# Minibinder variants against an Activator of Hsp90 ATPase homologue

The target was the Activator of Hsp90 ATPase homologue 1/2-like C-terminal domain-containing protein from Pseudomonadota.

Target sequence, possibly a single domain: MTDDNEDLGTIRREADQFTAVLERQLDHPPAAVWAMLTEPGRLVEWLAPGTIELREGGAAKLDFGDSGIIIDSTVTAFEQERIIEYSWSNPGEPLRPLRFEVEPEGDSCRLKLCLKTPVDEDIARSCAGWEAHLMMLMAALEGVPIKFPFERFQSSREAYNDMVPAA

Starting minibinder: SNEKVKQLDEAANEGDFDRAFDVLKELKKIYPDNEEFMELLFEWFIGYSIFDPPEVEKKLKKILNKIVKVLQ

Predicted structure:
Amino acid sequence: MTDDNEDLGTIRREADQFTAVLERQLDHPPAAVWAMLTEPGRLVEWLAPGTIELREGGAAKLDFGDSGIIIDSTVTAFEQERIIEYSWSNPGEPLRPLRFEVEPEGDSCRLKLCLKTPVDEDIARSCAGWEAHLMMLMAALEGVPIKFPFERFQSSREAYNDMVPAA
Amino acid sequence: SNEKVKQLDEAANEGDFDRAFDVLKELKKIYPDNEEFMELLFEWFIGYSIFDPPEVEKKLKKILNKIVKVLQ
Repeated sequence: MTDDNEDLGTIRREADQFTAVLERQLDHPPAAVWAMLTEPGRLVEWLAPGTIELREGGAAKLDFGDSGIIIDSTVTAFEQERIIEYSWSNPGEPLRPLRFEVEPEGDSCRLKLCLKTPVDEDIARSCAGWEAHLMMLMAALEGVPIKFPFERFQSSREAYNDMVPAA
Repeated sequence: SNEKVKQLDEAANEGDFDRAFDVLKELKKIYPDNEEFMELLFEWFIGYSIFDPPEVEKKLKKILNKIVKVLQ
């Protein structure tokens, strides 16, 4: 969109759901970025402890502390080193598809995150949350993991709120 | 301070997580060296920031209650 807009993603409104797309150009090999998305030892550095069965139909379980599993979802699309998509919902809840795509670009790659949520949910908060976690992912790729970037989340949330399509 | 902890307890009881976020922002400034609080805060922010299903609501409340106990 623009560098003047702090390299934010986009939000579109379809019928009864929002679709948001966040992208990052990463100066790292596709395999390294894929490891951040799929390996439990790397996943904990930017998201949460958990396990992922790396195949379509596999279980994806993220454990966000001693209070139990927050997400117990299914891998709904899978292509080694290219695509992983989750239902990102517990059984009986509305689907919130969360899709990561890694596209090779020479020795580097582009990471694309696509999420869909019902229009009655706070898409700006979700986008800001994923912005913050992508910042954590990028820091971990550089070998210097960081804690949740509170200030970045706040500023991103304000910016994304201005981008939410009117109802 | 105890006033902010009381405000957090009220927000938790009401399930007002946006208000809880604002109060936690202030508590982070007050107790930046409390390791137990900071671990719970991190866990809460992950849940609050990228998950919005009803099940996460119960977990968010539970974490806030733990934070209130740690800071009392």

All structures were computed rather than measured, and each change in binding reflects how a structure prediction model rated that variant's interface.

## Binder helix 3 and its neighbours

The substitution I50A shortened Ile50 in binder helix 3. The starting design had no reliable placement on the target, so the isoleucine had no assignable partners. The variant ranked lower, and the start remained the working design. The alanine version could not be placed reliably either, leaving no contacts to explain the drop.

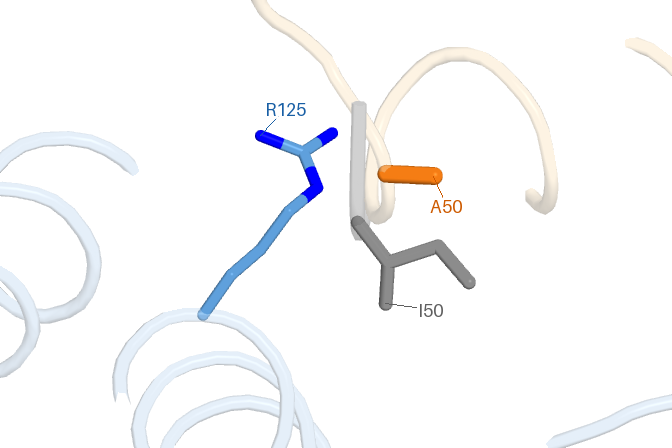
I50A near target Arg125, with the old binder laid onto the new pose, the old side chain in gray, the new one in orange and the target in blue. Throughout, dashed lines are the polar contacts of just the one model drawn; the text follows the consensus of the predictions, so the two can differ.

F45T exchanged binder Phe45, also in helix 3 and without assignable partners, for threonine. Computed binding went up sharply, and this variant became the working design. The binder now had a defined position, with Thr45 against target Phe148, Phe150 and Phe153. A phenylalanine was probably too bulky for this aromatic cluster, whereas threonine could let the helix settle close to it.

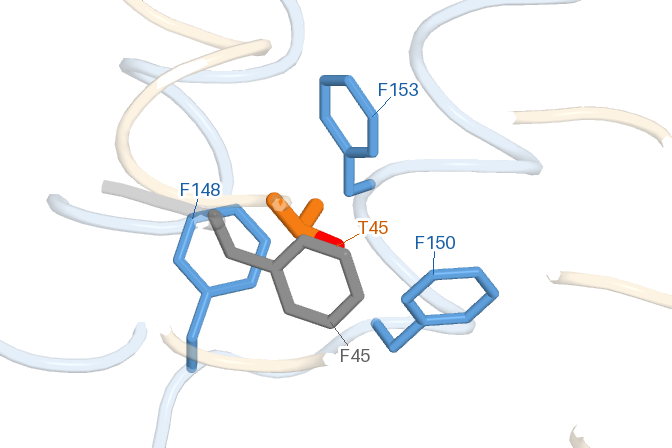
F45T with target Phe148, Phe150 and Phe153.

Y48L put leucine in place of binder Tyr48, which lay against target Arg125, Phe153 and Arg157 and hydrogen-bonded to Arg157. The predicted effect was negative, so Tyr48 stayed. Leucine kept the packing and a backbone hydrogen bond with Arg125 but reached neither Phe153 nor Arg157. The site seemed to need tyrosine's long ring and polar tip.

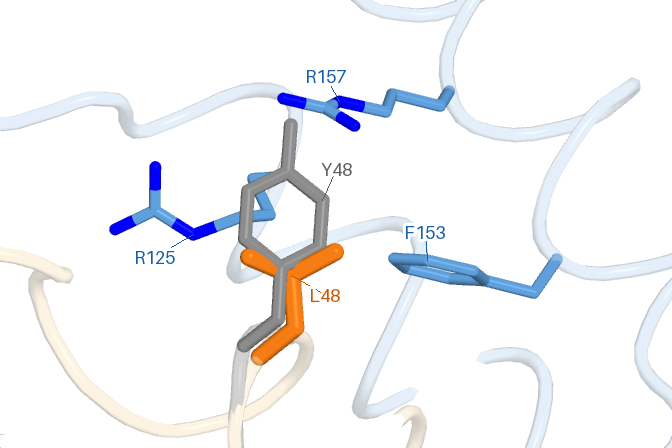
Y48L with target Arg125, Phe153 and Arg157.

The next variant tried glutamine at the same tyrosine, Y48Q, together with K25Y in helix 2, where binder Lys25 touched target Phe150 and Gln154. It ranked lower and was dropped. Tyr25 added target Glu151 to the lysine's partners, while Gln48 held Arg125 and Phe153 but lost Arg157, which binder Phe21 and Asp22 picked up. As with leucine, losing the link from position 48 to Arg157 may have mattered, although K25Y could have contributed.

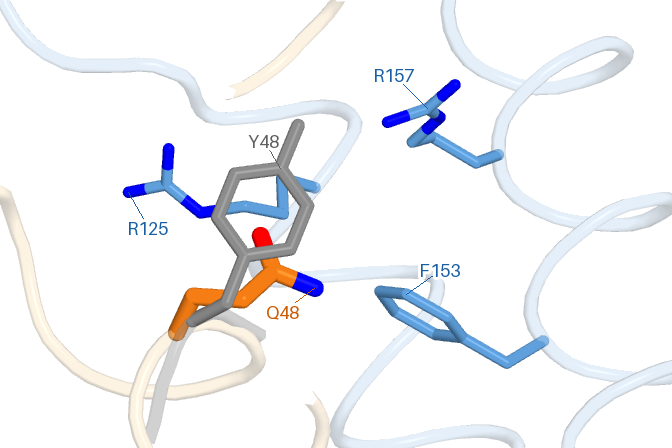
Y48Q with target Arg125, Phe153 and Arg157.

S49I and F51V were made together. Binder Ser49 rested against target Phe148 and Phe153, and binder Phe51, in the loop after helix 3, met target Phe64, Ile69 and Ile71. The result was a large predicted loss, and neither was kept. The binder could no longer be placed with confidence. Isoleucine may have crowded the cluster, or valine may have left the ring's hydrophobic patch uncovered, but the effects could not be separated.

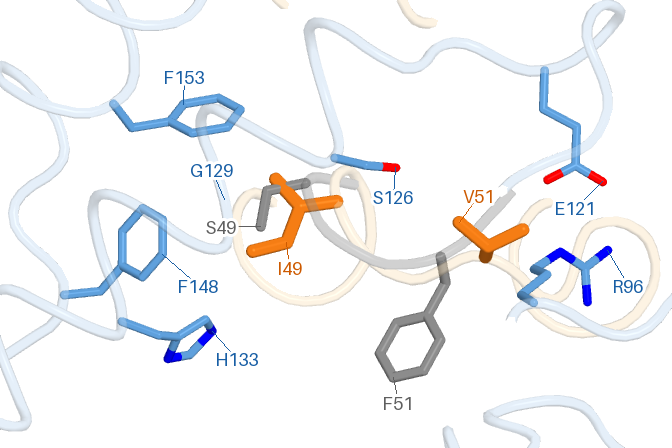
S49I and F51V with target Arg96, Glu121, Ser126, Gly129, His133, Phe148 and Phe153.

E39Y replaced binder Glu39, a helix 3 residue that formed a salt bridge with target Lys147. Computed binding went down, and the glutamate was retained. Tyr39 instead touched and hydrogen-bonded to target Asp66, and binder Lys59 lost contact with target Ser67. The new neutral hydrogen bond apparently did not make up for what was given up.

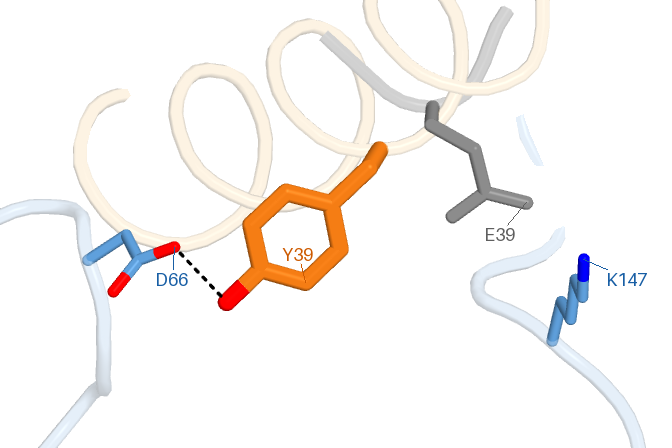
E39Y with target Asp66 and Lys147.

I50Y enlarged binder Ile50, which in the working design nestled among target Phe64, Gly129, Trp130 and His133. This variant ranked lower and was set aside. Tyr50 kept Phe64 and reached Ile71 but left the target helix, and neighbouring binder Phe51 came away from Phe64 and Ile69. Taken with the alanine result, this suggested a pocket suited to a medium-sized hydrophobic side chain.

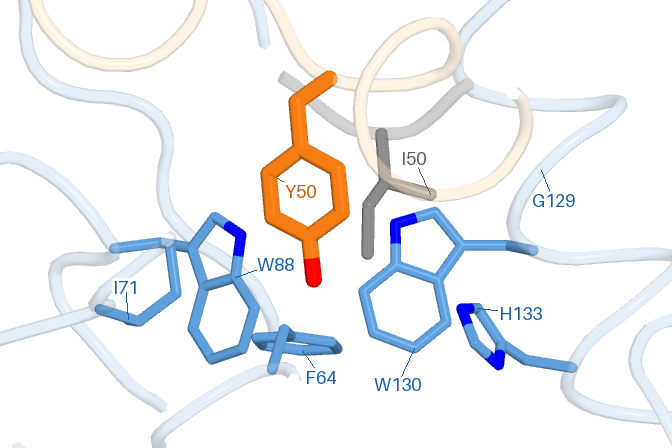
I50Y with target Phe64, Ile71, Trp88, Gly129, Trp130 and His133.

K25Y was then paired with S49Y, changing the binder lysine beside target Phe150 and Gln154 and the serine beside target Phe148 and Phe153. The pair gave a predicted loss and was not carried forward. Tyr25 traded Gln154 for Glu151, while Tyr49 added target Gly129 and His133, with a hydrogen bond to the histidine. However, binder Thr45, Ile46 and Tyr48 lost their packing against Phe153, Phe148 and Arg157, respectively. The added bulk may have won contacts at its neighbours' expense.

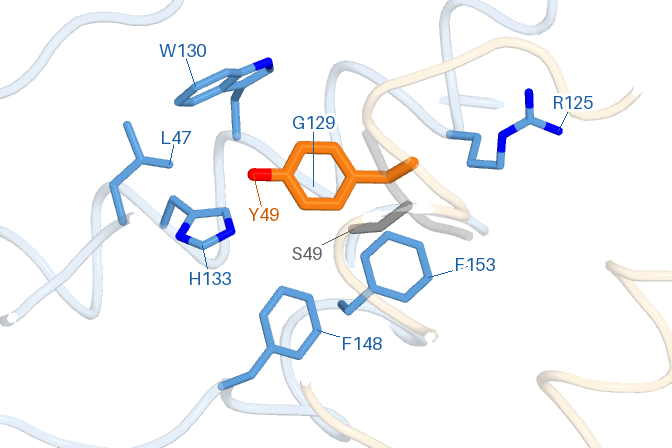
S49Y with target Leu47, Arg125, Gly129, Trp130, His133, Phe148 and Phe153.

## The target surface from Lys147 to Arg157

F42E introduced an acid in helix 3, where binder Phe42 leaned on target Lys147. The predicted effect was positive, and F42E joined F45T in the working design. Glu42 still touched Lys147, and it also met target Phe148 and hydrogen-bonded to its backbone. Binder Glu43 gained a hydrogen bond to the backbone of target Asp66. A loop offering a lysine and an available backbone group plausibly suited a carboxylate better than a nonpolar ring.

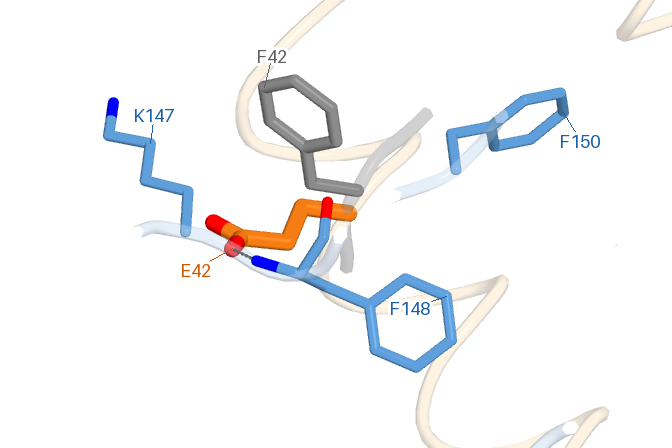
F42E with target Lys147, Phe148 and Phe150.

In helix 2, F21V trimmed binder Phe21, which contacted target Phe150 and Phe153. Computed binding stayed about level, and the working design kept Phe21. Valine reached only Phe150. Some packing was lost elsewhere, but binder Ser49 gained contact with target Phe148 and binder Asp52 formed a salt bridge with target Arg125. These shifts may have offset one another.

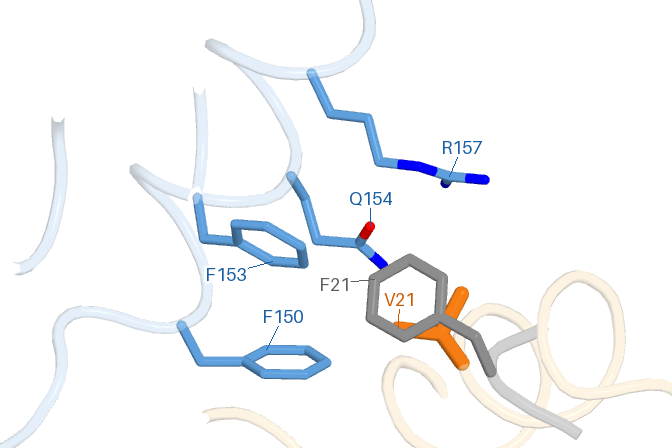
F21V with target Phe150, Phe153, Gln154 and Arg157.

Another variant combined T45W with K66Y. Binder Thr45 sat against the target's phenylalanine cluster, while binder Lys66, in helix 4, only grazed target Asp66. It ranked far lower, and both substitutions were discarded. Trp45 touched Phe150 alone, Tyr66 had no lasting partner, and binder Ile50 and Phe51 lost their links to target Trp88. Excess bulk at position 45 was the likelier cause, given how phenylalanine had fared there, though T45W was not tested alone.

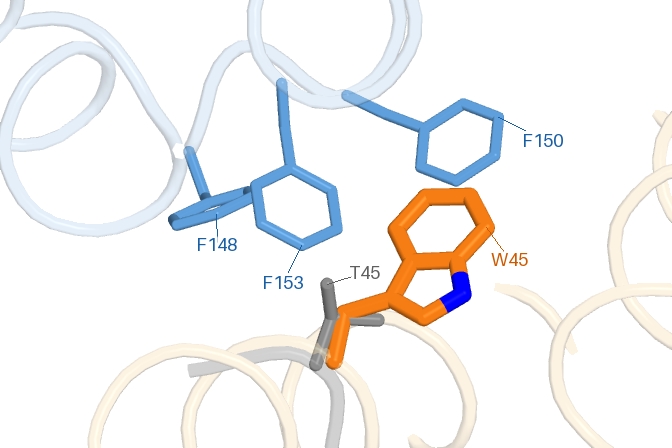
T45W with target Phe148, Phe150 and Phe153.

K25A cut binder Lys25, still alongside target Phe150 and Gln154, back to a methyl group. This brought a predicted gain, and Ala25 entered the working design. The alanine touched only Phe150. Elsewhere, binder Ser49 gained target Phe148, and binder Ile46 lost target His133. A small nonpolar group may have fitted beside the Phe150 ring more easily than a long, charged chain.

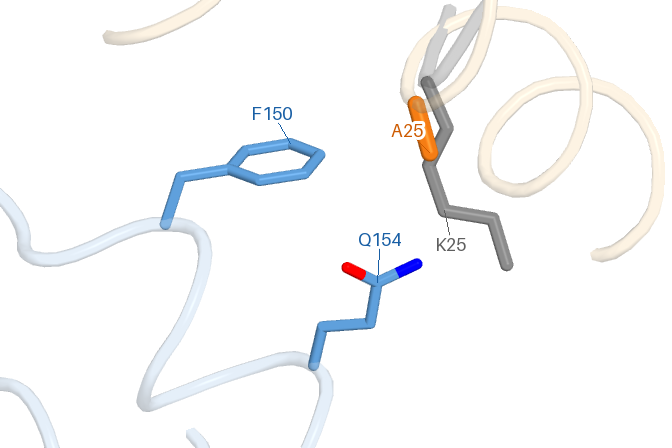
K25A with target Phe150 and Gln154.

## The target loops and the rim by Phe150

E43I and P53G came as a pair. Binder Glu43 lay against target Asp66 and Ser67 and hydrogen-bonded to the Ser67 backbone, while Pro53, in the binder loop, touched target Arg125. The variant ranked higher, and both substitutions were carried forward. Ile43 kept the packing without the hydrogen bond, and Gly53 just brushed target Arg96. Binder Asp52 gained a salt bridge to Arg125 as binder Glu55 lost its own to Arg96. Removing an acid near Asp66 could have helped, as could a more flexible loop, but neither substitution was isolated.

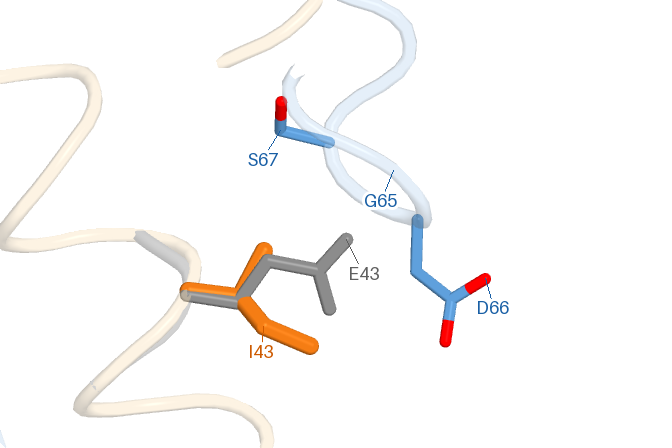
E43I with target Gly65, Asp66 and Ser67.

I63S placed a small polar residue in helix 4, where binder Ile63 touched target Ser67. The predicted effect was roughly neutral, and Ile63 stayed. Serine made no persistent contact with the target, suggesting that the isoleucine's packing contributed little.

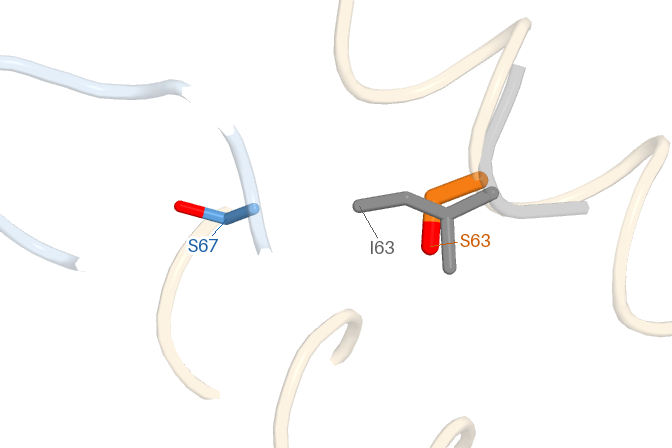
I63S with target Ser67.

A25Y and L41Y put tyrosines at binder Ala25 and Leu41, both of which bordered target Phe150. Computed binding went down, leaving the working design unchanged. Tyr41 kept Phe150 and binder Glu42 gained it, but Tyr25 shifted to target Gln154, and binder Phe21 and Lys28 also lost Phe150. The larger rings may have pushed helix 2 off that residue. Every variant with Tyr25 ranked lower, although each carried a second substitution.

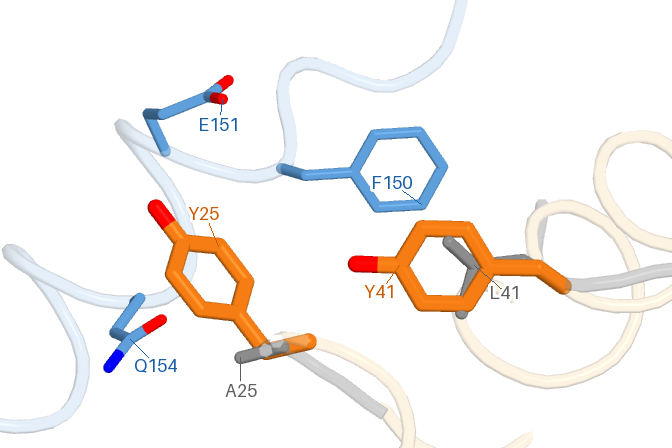
A25Y and L41Y with target Phe150, Glu151 and Gln154.

I30E was combined with D52R. Binder Ile30, in helix 2, had no stable target partner, while Asp52 in the binder loop formed a salt bridge with target Arg125 and lay against the similarly charged target Glu121. The variant ranked about the same and was not adopted. Glu30 likewise found no partner. Arg52 touched target Arg96 and Glu121 and hydrogen-bonded to Ser126 and the Asp122 backbone, but brought positive charge near Arg125. Binder Asp18 gained a salt bridge to Arg125, and binder Asp22 lost its own to target Arg157. On this mixed-charge surface, either sign probably met both attraction and repulsion.

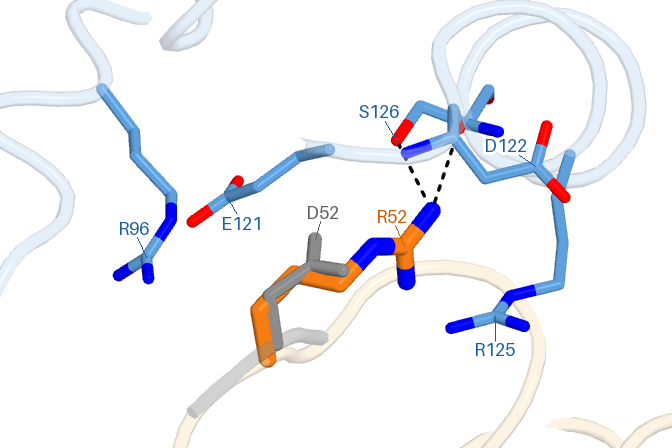
D52R with target Arg96, Glu121, Asp122, Arg125 and Ser126.

## The whole interface

The best design overall carried K25A, F42E, E43I, F45T and P53G. It ranked far higher than the start, and its interface was predicted with confidence.

Final sequence: SNEKVKQLDEAANEGDFDRAFDVLAELKKIYPDNEEFMELLEIWTIGYSIFDGPEVEKKLKKILNKIVKVLQ

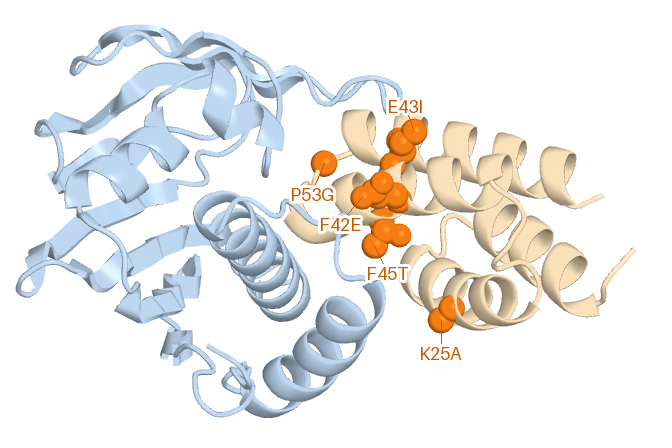
The whole final complex, with the target in pale blue, the binder in pale orange and the side chains that differ from the start as orange spheres.

The predictions favored a binder with helix 3 lying close against target Phe148, Phe150 and Phe153. A compact threonine at binder position 45 gave the clearest predicted gain, and small residues at 25 and 49 also suited this cluster. Binder Tyr48 was preferred for spanning target Arg125, Phe153 and Arg157, and the medium-sized Ile50 for the pocket by target Phe64 and Trp130. Binder Phe51 covered the adjoining hydrophobic patch, though it was never changed alone.

Toward the edges, the predictions favored glutamates at binder positions 39 and 42, the latter bonding to the target backbone, and the combination of Ile43 with Gly53. Positions 21, 30, 52 and 63 tolerated the substitutions tried. The predictions argued against large aromatics at 45, against shrinking or enlarging Ile50, against giving up Tyr48 and, less certainly, against added bulk at 25, 41 and 49.